# Side-chain edits in a minibinder against a Rhodospirillales mobilization protein

The target is a mobilization protein from Rhodospirillales, and its sequence here may represent a single domain.

Target sequence: MAKRTDDEILADLTAKQREIETRINAVKARSKERARKEETRRKVLVGAVILAEAERSEAAKQRLQALLDKHLVRPIDREVFGLPPRPDQPGQAAVSGDSTTRLEGGDRP

The binder is a helical miniprotein of 79 residues.

Starting sequence: PSIPEKIYKKVKESGKWDIESVADHILEQLEEEGLLEFIEEYYLGVFISMYALAAGNREEFEKYLEIYLEAFKEMKAAQ

Predicted starting complex, target first:
């Protein structure tokens, strides 16, 4: 059998190293993705509990609505939850109540 | 078929309507579409679509998810 040169051995080892690095990166990506999904599932379950409580208790419903009104800023989020646009959006909000009775991309509920 | 329609059919075929199973189907489909990374910007809105689907309300599920899908596609295009 012909003997391999040091250059041929190094090229082979380098190719294997790159393959292993690719596999490592793939594992890391799957792990990060799984962690993201797990975090999302936990948040969904918390939300489900809160929504169920709001259906059974008017006090809980009012607290939830107050939290949403306080923390939801984007018009798209507020529309989905049936909230009017934030009153402090543009400093000249004189027309916001009249001009924003309908939203782009979605109808009010 | 639309993304909401694909999700609805998968959930219906599975026969599992609990919030965990519904959320898994939505997350898996968003991942397949390359949109999963954008969910963090709109968690609350996406969650309401999950709750609507788990409650069997197809109309609200599709309505809410379509609104956020448009936002995700705009965010992706802006990258």
């Amino acid at each position: 059998m012909a003997k391999r040169t040091d250059d041929e051995i190094l090229a082979d080892l380098t190719a294997k190293q790159r393959e292993i690095e690719t596999r490592i990166n793939a594992v890391k990506a799957r792990s990060k993705e799984r962690a993201r999904k797990e975090e999302t599932r936990r948040k969904v379950l918390v939300g489900a509990v809160i929504l169920a409580e709001a259906e059974r208790s008017e006090a809980a419903k009012q607290r939830l609505q107050a939290l949403l009104d306080k923390h939801l800023v984007r018009p798209i989020d507020r529309e989905v939850f049936g909230l009017p646009p934030r009153p402090d959006q543009p400093g000249q909000a004189a027309v916001s109540g009249d001009s924003t009775t309908r939203l782009e991309g979605g109808d009010r509920p | 078929p639309s993304i909401p329609e694909k999700i609805y059919k998968k959930v219906k075929e599975s026969g599992k309507w609990d919030i965990e199973s519904v959320a898994d189907h939505i997350l898996e489909q968003l991942e397949e579409e390359g949109l999963l990374e954008f969910i963090e910007e709109y968690y609350l809105g996406v969650f309401i679509s999950m709750y609507a689907l788990a409650a069997g309300n197809r109309e609200e599920f599709e309505k809410y998810l379509e609104i956020y899908l448009e936002a995700f596609k705009e965010m992706k295009a802006a990258q």

The target site follows a helical stretch from Glu33 to Ala52, charged at first and then largely nonpolar. It also includes target loop residues Leu72 and Arg74 and the helical residues Ile76, Asp77, Val80 and Phe81.

All structures and binding effects described here are computed predictions, with no experimental measurement behind them. Each step edits the baseline, the best binder up to that point. Residues belong to the binder unless identified as the target's.

## 1. Leu27Arg + Glu41Ala + Tyr68Phe

These edits fall in helices 2, 3 and 5 of the starting design, which has no reliable placement on the target. The variant is predicted to bind worse. Its placement is also uncertain, so contacts cannot explain the difference, and the start remains the baseline.

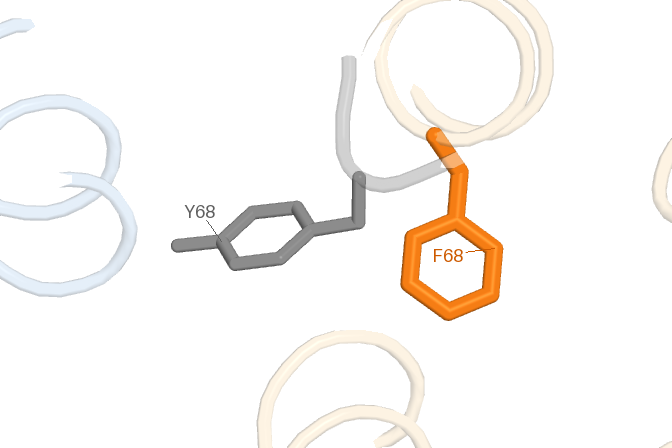
Tyr68Phe, with the old binder laid onto the new pose and no target residue near enough to draw; close-ups show old side chains in gray, new ones in orange and target residues in blue. Dashes in these pictures mark polar contacts in a single prediction; the description keeps to bonds found in a majority of the models.

## 2. Tyr43Val + Met50Val

Two helix 4 residues, neither with assignable contacts, become valine. By the model, this design is far more likely to bind, and it becomes the baseline. A defined pose appears, with Val43 grazing target Lys43 and Val44, and Val50 resting against target Val44 and Ala48. Shorter side chains may let the helices approach each other, although the two contributions cannot be separated.

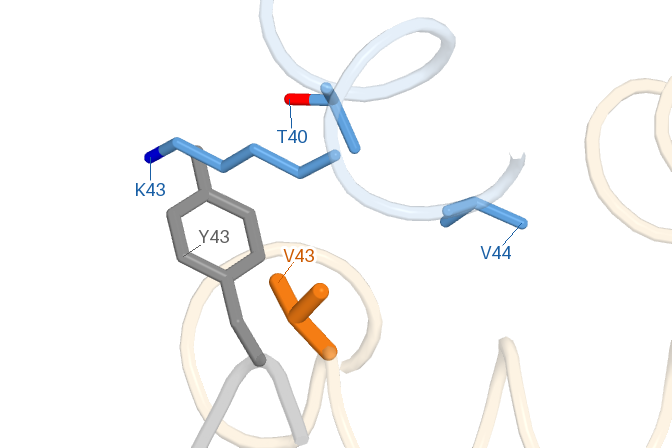
Tyr43Val with target Thr40, Lys43 and Val44.

## 3. Phe47Tyr + Tyr68Met

Phe47 in helix 4 lies against target Val44, Gly47 and Leu51. Tyr68 contacts target Ile76 and Val80 and hydrogen-bonds to target Asp77. The pair of edits is expected to hurt greatly, and the pose becomes uncertain. Methionine cannot reproduce the tyrosine hydrogen bond, while an added hydroxyl at position 47 may be hard to accommodate against the target helix.

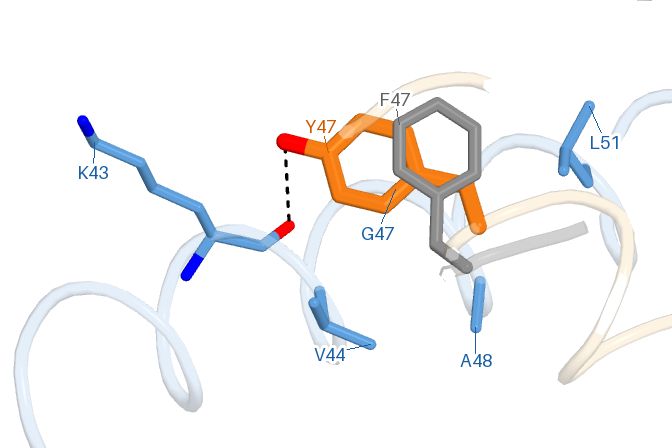
Phe47Tyr with target Lys43, Val44, Gly47, Ala48 and Leu51.

## 4. Ile48Phe + Tyr51Ile

In helix 4, Ile48 meets target Leu51, Val80 and Phe81, while Tyr51 covers target Ala48, Leu51, Ala52 and Glu55. The result is far inferior by the score. No dependable pose remains. A rigid ring at position 48 could crowd the nonpolar patch, or a β-branched residue at 51 could fit poorly between the helices.

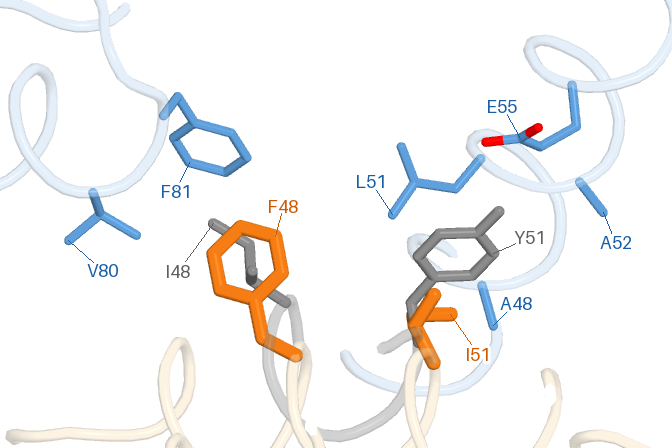
Tyr51Ile + Ile48Phe with target Ala48, Leu51, Ala52, Glu55, Val80 and Phe81.

## 5. Ile19Leu + Tyr42Asp

Ile19 in helix 2 touches target Ala48 and Val49, and the loop residue Tyr42 leans on target Arg74. Predicted binding is much worse. The model cannot place the variant with confidence, leaving it unclear whether the altered branching, the missing ring or their combination is responsible.

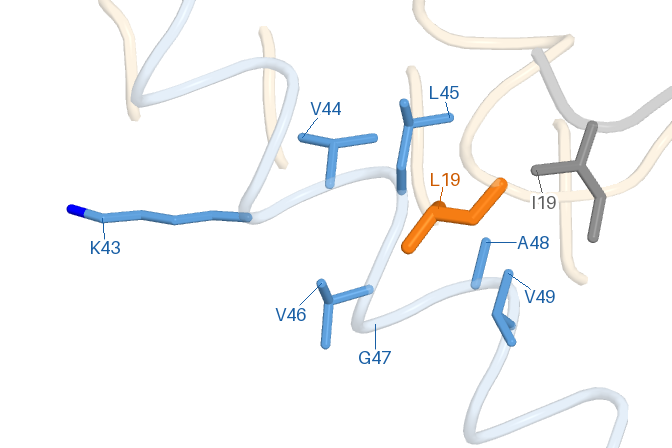
Ile19Leu, with the variant laid onto the earlier pose, beside target residues Lys43 through Val49.

## 6. Val43Pro + Tyr51Ala

Val43, at the start of helix 4, only brushes target Lys43 and Val44, whereas Tyr51 spans target Ala48, Leu51, Ala52 and Glu55. Together the edits are expected to help, and both are carried forward.

Pro43 has no persistent target contact, and Ala51 sits against target Ala48 and Leu51. Leu27 now reaches target Val44, Phe47 trades target Leu51 for target Lys43, and Ile48 leaves target Val80. Removing the bulky ring may let the binder settle differently, and proline is often tolerated at the beginning of a helix.

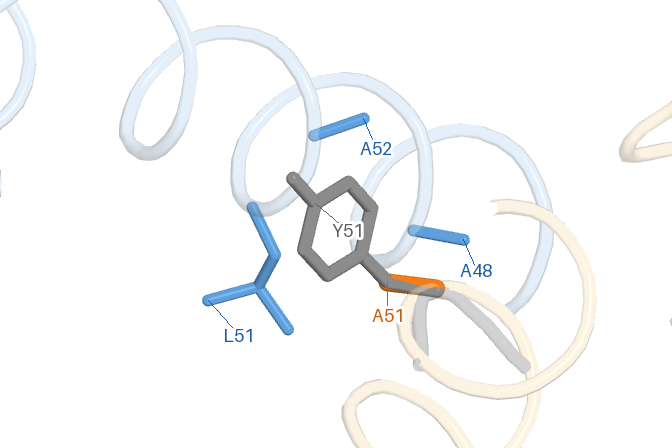
Tyr51Ala, with the old binder laid onto the new pose, beside target Ala48, Leu51 and Ala52.

## 7. Ile39Asp + Tyr68His

Ile39 in helix 3 lightly touches target Thr40, and Tyr68 still engages target Ile76, Asp77 and Val80. The model finds the variant far less likely to bind and gives it no reliable pose. Histidine may be too short to replace the tyrosine hydrogen bond, and aspartate introduces a charge that would be costly to bury.

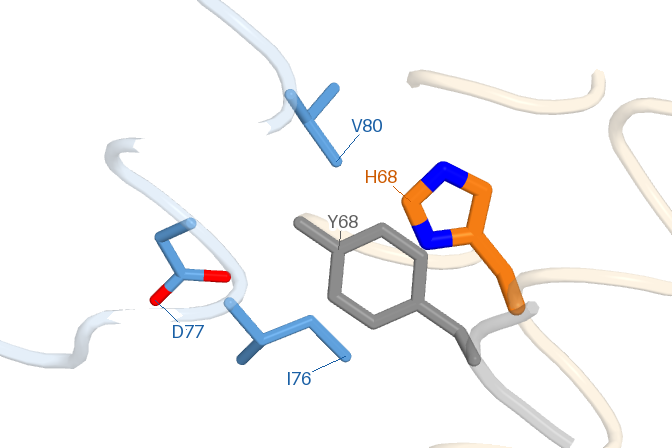
Tyr68His, with the variant laid onto the earlier pose, beside target Ile76, Asp77 and Val80.

## 8. Ile48Leu + Lys63Gln

In this baseline Ile48 contacts target Phe81, while Lys63 in helix 5 has no lasting partner on the target. Predicted binding is about the same, and the baseline stands. Leu48 reaches target Leu51, Val80 and Phe81, and Gln63 stays out of the interface. Position 48 appears to accept either aliphatic isomer, with no evident benefit from the added contacts.

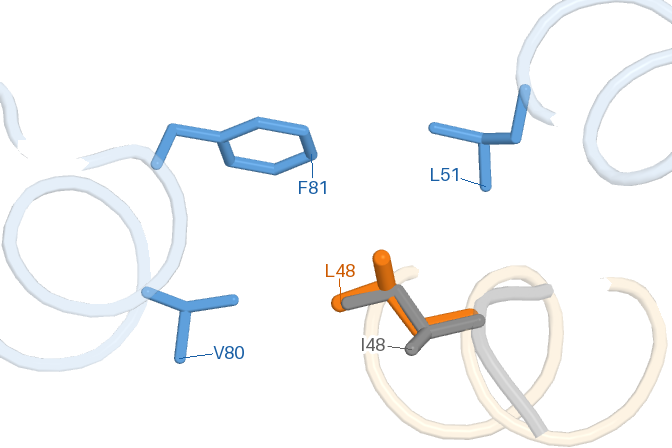
Ile48Leu with target Leu51, Val80 and Phe81.

## 9. Ile19Leu + Glu20Ser

These neighbors in helix 2 face nonpolar residues: Ile19 meets target Ala48 and Val49, and Glu20 meets target Leu45. The combination is inferior by the score. Leu19 retains only target Val49, and Ser20 barely reaches target Arg41 and Leu45. Looser packing at one or both positions is a plausible cause.

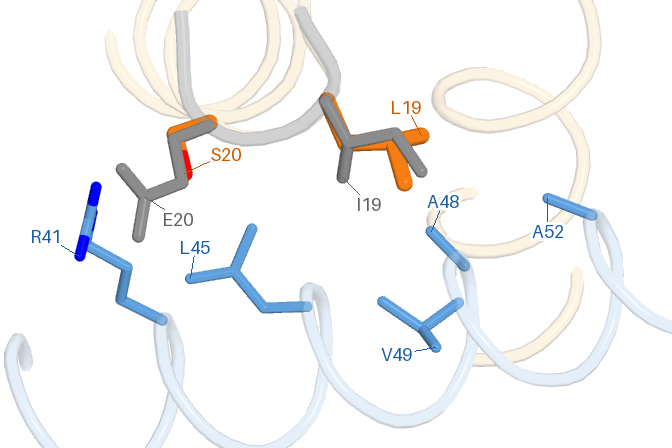
Ile19Leu + Glu20Ser with target Arg41, Leu45, Ala48, Val49 and Ala52.

## 10. Asp24Lys + Tyr42Asp

Asp24 in helix 2 forms a salt bridge with target Arg41, and Tyr42 lies against target Arg74. These edits are expected to hurt severely, and the binder loses its defined placement. Lysine at position 24 would turn attraction to the arginine into repulsion, a likely penalty, although this step does not isolate it.

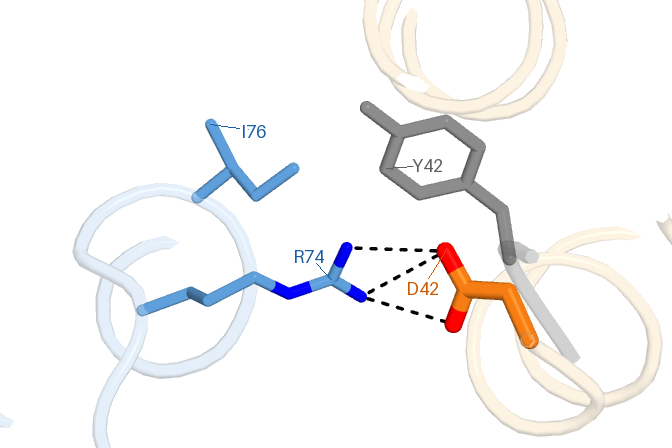
Tyr42Asp with target Arg74 and Ile76.

## 11. Asp24Gln + Leu44Ala + Tyr68Phe

Asp24 pairs with target Arg41, Leu44 in helix 4 nestles among target Leu72, Asp77 and Phe81, and Tyr68 bonds to target Asp77 beside target Ile76 and Val80. The variant is predicted to bind far worse, with no trustworthy pose. Each edit removes something potentially useful: a negative charge, nonpolar bulk or a hydrogen-bonding hydroxyl. Their individual costs are unknown.

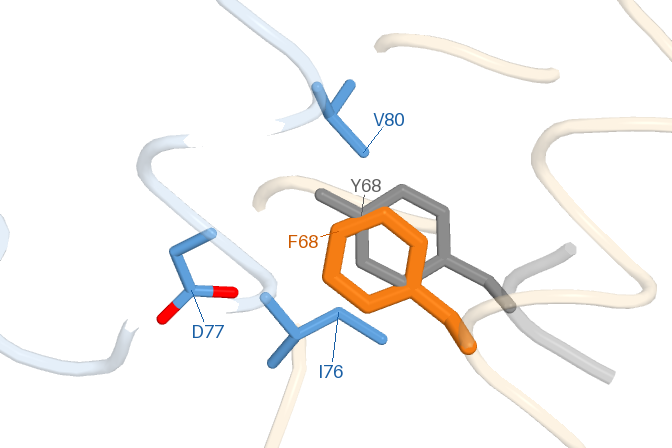
Tyr68Phe with target Ile76, Asp77 and Val80.

## 12. Tyr42His + Pro43Val + Phe47Ser

Tyr42 rests on target Arg74, Pro43 lacks a steady partner, and Phe47 covers target Lys43, Val44 and Gly47. The new design is superior by the score and becomes the baseline.

His42 hydrogen-bonds to target Arg74, and Val43 fits against target Lys43 and Val44. Ser47 hydrogen-bonds to the backbone of target Val44 while touching target Gly47. Elsewhere, Leu36 gains target Lys37 and Leu27 loses target Val44. Glycine leaves the nearby target backbone accessible, which may suit a small hydroxyl side chain, but the credit belongs to the edits as a set.

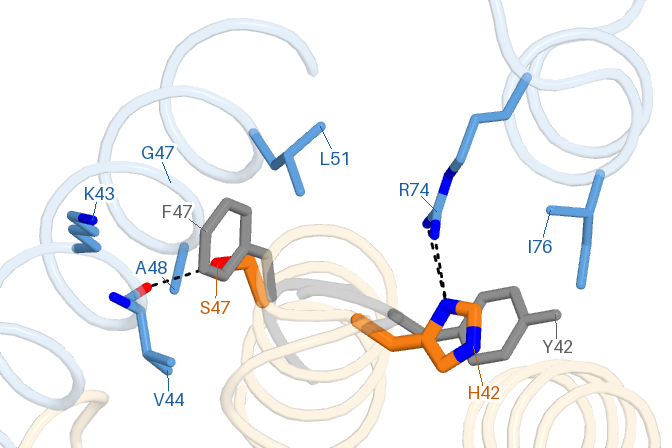
Phe47Ser + Tyr42His with target Lys43, Val44, Gly47, Ala48, Leu51, Arg74 and Ile76.

## 13. Ile19Phe + Glu31Asp

Ile19 contacts target Ala48 and Val49, and Glu31, further along helix 2, forms a salt bridge with target Lys37. The edits are expected to make little difference and are not kept. Phe19 extends to target Ala52, and Asp31 preserves the bridge. Ala23 and Ser47 add packing against target Leu45 and Val44, respectively. Conserving nonpolar character and charge may explain the tolerance.

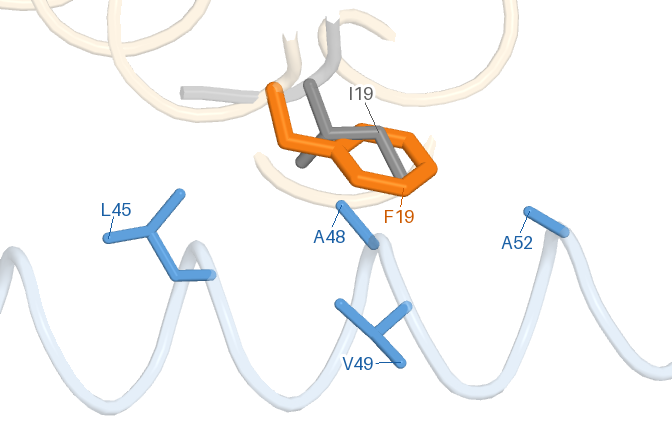
Ile19Phe with target Leu45, Ala48, Val49 and Ala52.

## 14. Glu40Leu + Ser47Thr + Tyr68Arg

Glu40 in helix 3 pairs with target Arg36, Ser47 bonds to the backbone of target Val44, and Tyr68 holds target Ile76, Asp77 and Val80. Binding becomes far less likely, by the model.

Leu40 touches target Arg36 without a salt bridge, Thr47 meets target Val44, Gly47 and Ala48 without the backbone bond, and Arg68 finds no stable partner. Glu41 and His42 lose their hydrogen bonds to target Arg74, and target Val44 exchanges contact with binder Val43 for binder Val50. The broad loss of polar interactions probably outweighs the new packing.

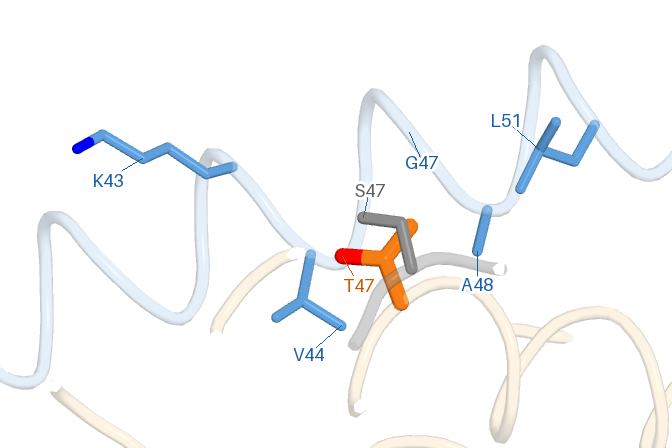
Ser47Thr with target Lys43, Val44, Gly47, Ala48 and Leu51.

## 15. Glu31Gln + Val43Phe + Ser47Tyr

Glu31 bridges to target Lys37, Val43 contacts target Lys43 and Val44, and Ser47 sits at target Val44 and Gly47. By the score, this variant is greatly inferior. Gln31 still touches target Lys37 but lacks the charge, and Phe43 has no consistent contact. Tyr47 covers target Val44 and Gly47 without the backbone bond, and Glu41 loses its bond to target Arg74. Two large rings may disturb the close approach of helix 4.

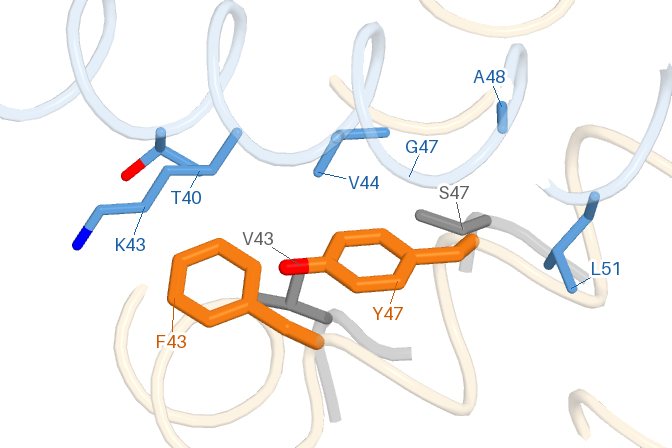
Ser47Tyr + Val43Phe with target Thr40, Lys43, Val44, Gly47, Ala48 and Leu51.

## 16. Ser47Gln + Ile48Met + Tyr68Gly

Ser47 bonds to target Val44, Ile48 meets target Leu51 and Phe81, and Tyr68 engages target Ile76, Asp77 and Val80. The design is predicted to bind much worse.

Gln47 bonds instead to the backbone of target Lys43, and Met48 adds target Val80, but Gly68 makes no steady contact. The links from Glu40 to target Arg36, Glu41 to target Arg74 and Val43 to target Lys43 also disappear. Removing the tyrosine is a plausible contributor, especially as glycine tends to destabilize helices.

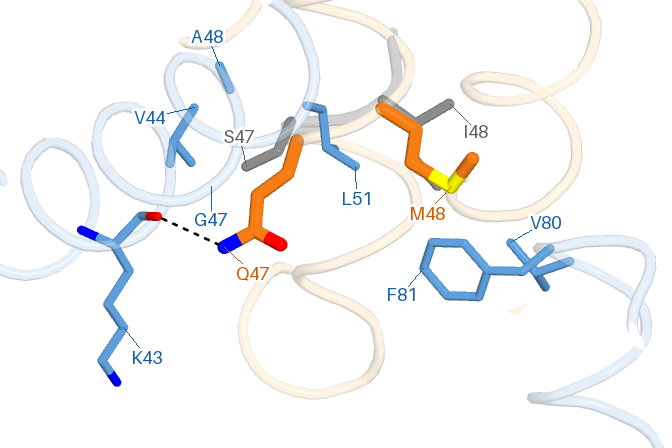
Ser47Gln + Ile48Met with target Lys43, Val44, Gly47, Ala48, Leu51, Val80 and Phe81.

## 17. Glu20Ser + Glu40Asp

Glu20 skims target Arg41 and Leu45, while Glu40 forms a salt bridge with target Arg36. Shortening both is expected to hurt substantially. Ser20 keeps the same faint contacts, and Asp40 retains the bridge while adding a hydrogen bond to target Thr40. The contacts do not explain this result.

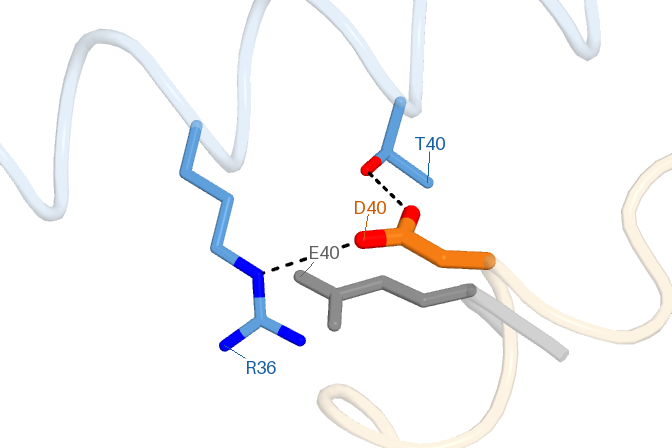
Glu40Asp, with the old binder laid onto the new pose, beside target Arg36 and Thr40.

## 18. Ile19Val + Ile67Tyr

Ile19 lies against target Ala48 and Val49, and Ile67 in helix 5 against target Ile76. By the model, the variant is about as likely to bind, so the baseline is retained. Val19 only grazes target Leu45 and Ala48. Tyr67 contacts target Ile76 and Val80 and hydrogen-bonds to target Glu79 and the target Ile76 backbone, while Ala71 also reaches that isoleucine. Gains along helix 5 may offset looser packing at position 19.

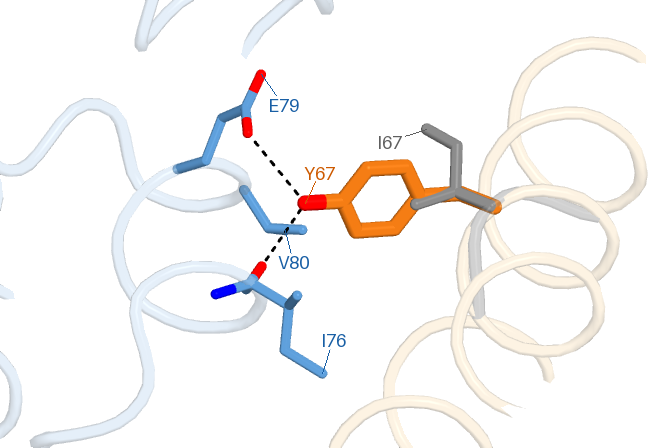
Ile67Tyr, with the old binder laid onto the new pose, beside target Ile76, Glu79 and Val80.

## 19. Leu36Trp + His42Asp

Leu36 in helix 3 touches target Lys37, and His42 hydrogen-bonds to target Arg74. Predicted binding is essentially unchanged, and neither edit is kept.

Trp36 spans target Lys37 and Thr40, Glu40 also meets that threonine, and Ile48 gains target Val80. Asp42 forms a salt bridge with target Arg74 but lies near the like-charged target Asp77, and Glu41 loses its backbone bond to the arginine. These gains and costs may cancel.

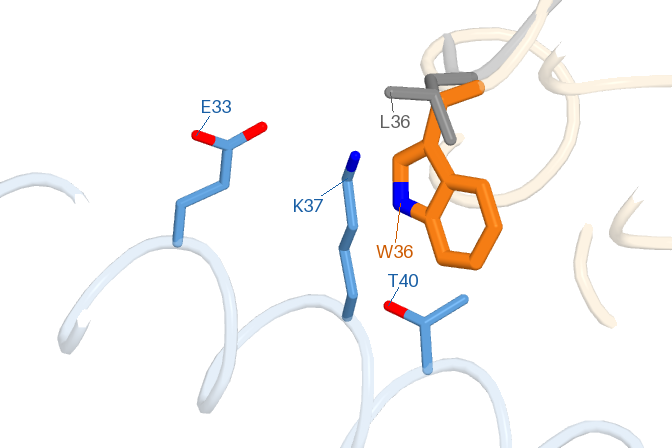
Leu36Trp with target Glu33, Lys37 and Thr40.

## The final design and what the predictions favor

The best design comes from step 12 and differs from the start by Tyr42His + Tyr43Val + Phe47Ser + Met50Val + Tyr51Ala. It is predicted to bind far better than the start, with a confidently modelled interface.

Final sequence: PSIPEKIYKKVKESGKWDIESVADHILEQLEEEGLLEFIEEHVLGVSISVAALAAGNREEFEKYLEIYLEAFKEMKAAQ

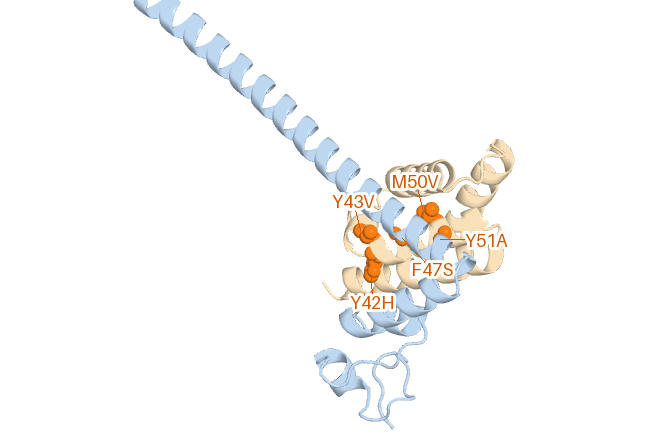
The final complex, with the target in pale blue, the binder in pale orange and side chains that differ from the start as orange spheres.

Because the edits come in groups, preferences at single positions are inferences. The predictions favor compact side chains where helix 4 crosses the target helix from Lys43 to Leu51, namely binder Val43, Val46, Val50 and Ala51, with Ser47 bonding to the target backbone. Larger aliphatic residues suit positions 44 and 48, around target Phe81, and a nonpolar residue suits position 19. In helix 5, Tyr64, Ile67 and Tyr68 cover target Ile76 and Val80, with Tyr68 also bonding to target Asp77.

Along the basic stretch, the predictions favor acidic residues at positions 24, 31 and 40, facing target Arg41, Lys37 and Arg36, respectively. Either acid appears acceptable at 31, whereas glutamate is the safer choice at 40, as it is at 20. Target Arg74 is served by hydrogen bonds with His42 and the Glu41 backbone.

The predictions argue against replacing Tyr68, since every variant that does so fares worse. They also disfavor combinations that remove the acidic partners, trim Leu44, or introduce aromatic rings at positions 43, 47 or 48.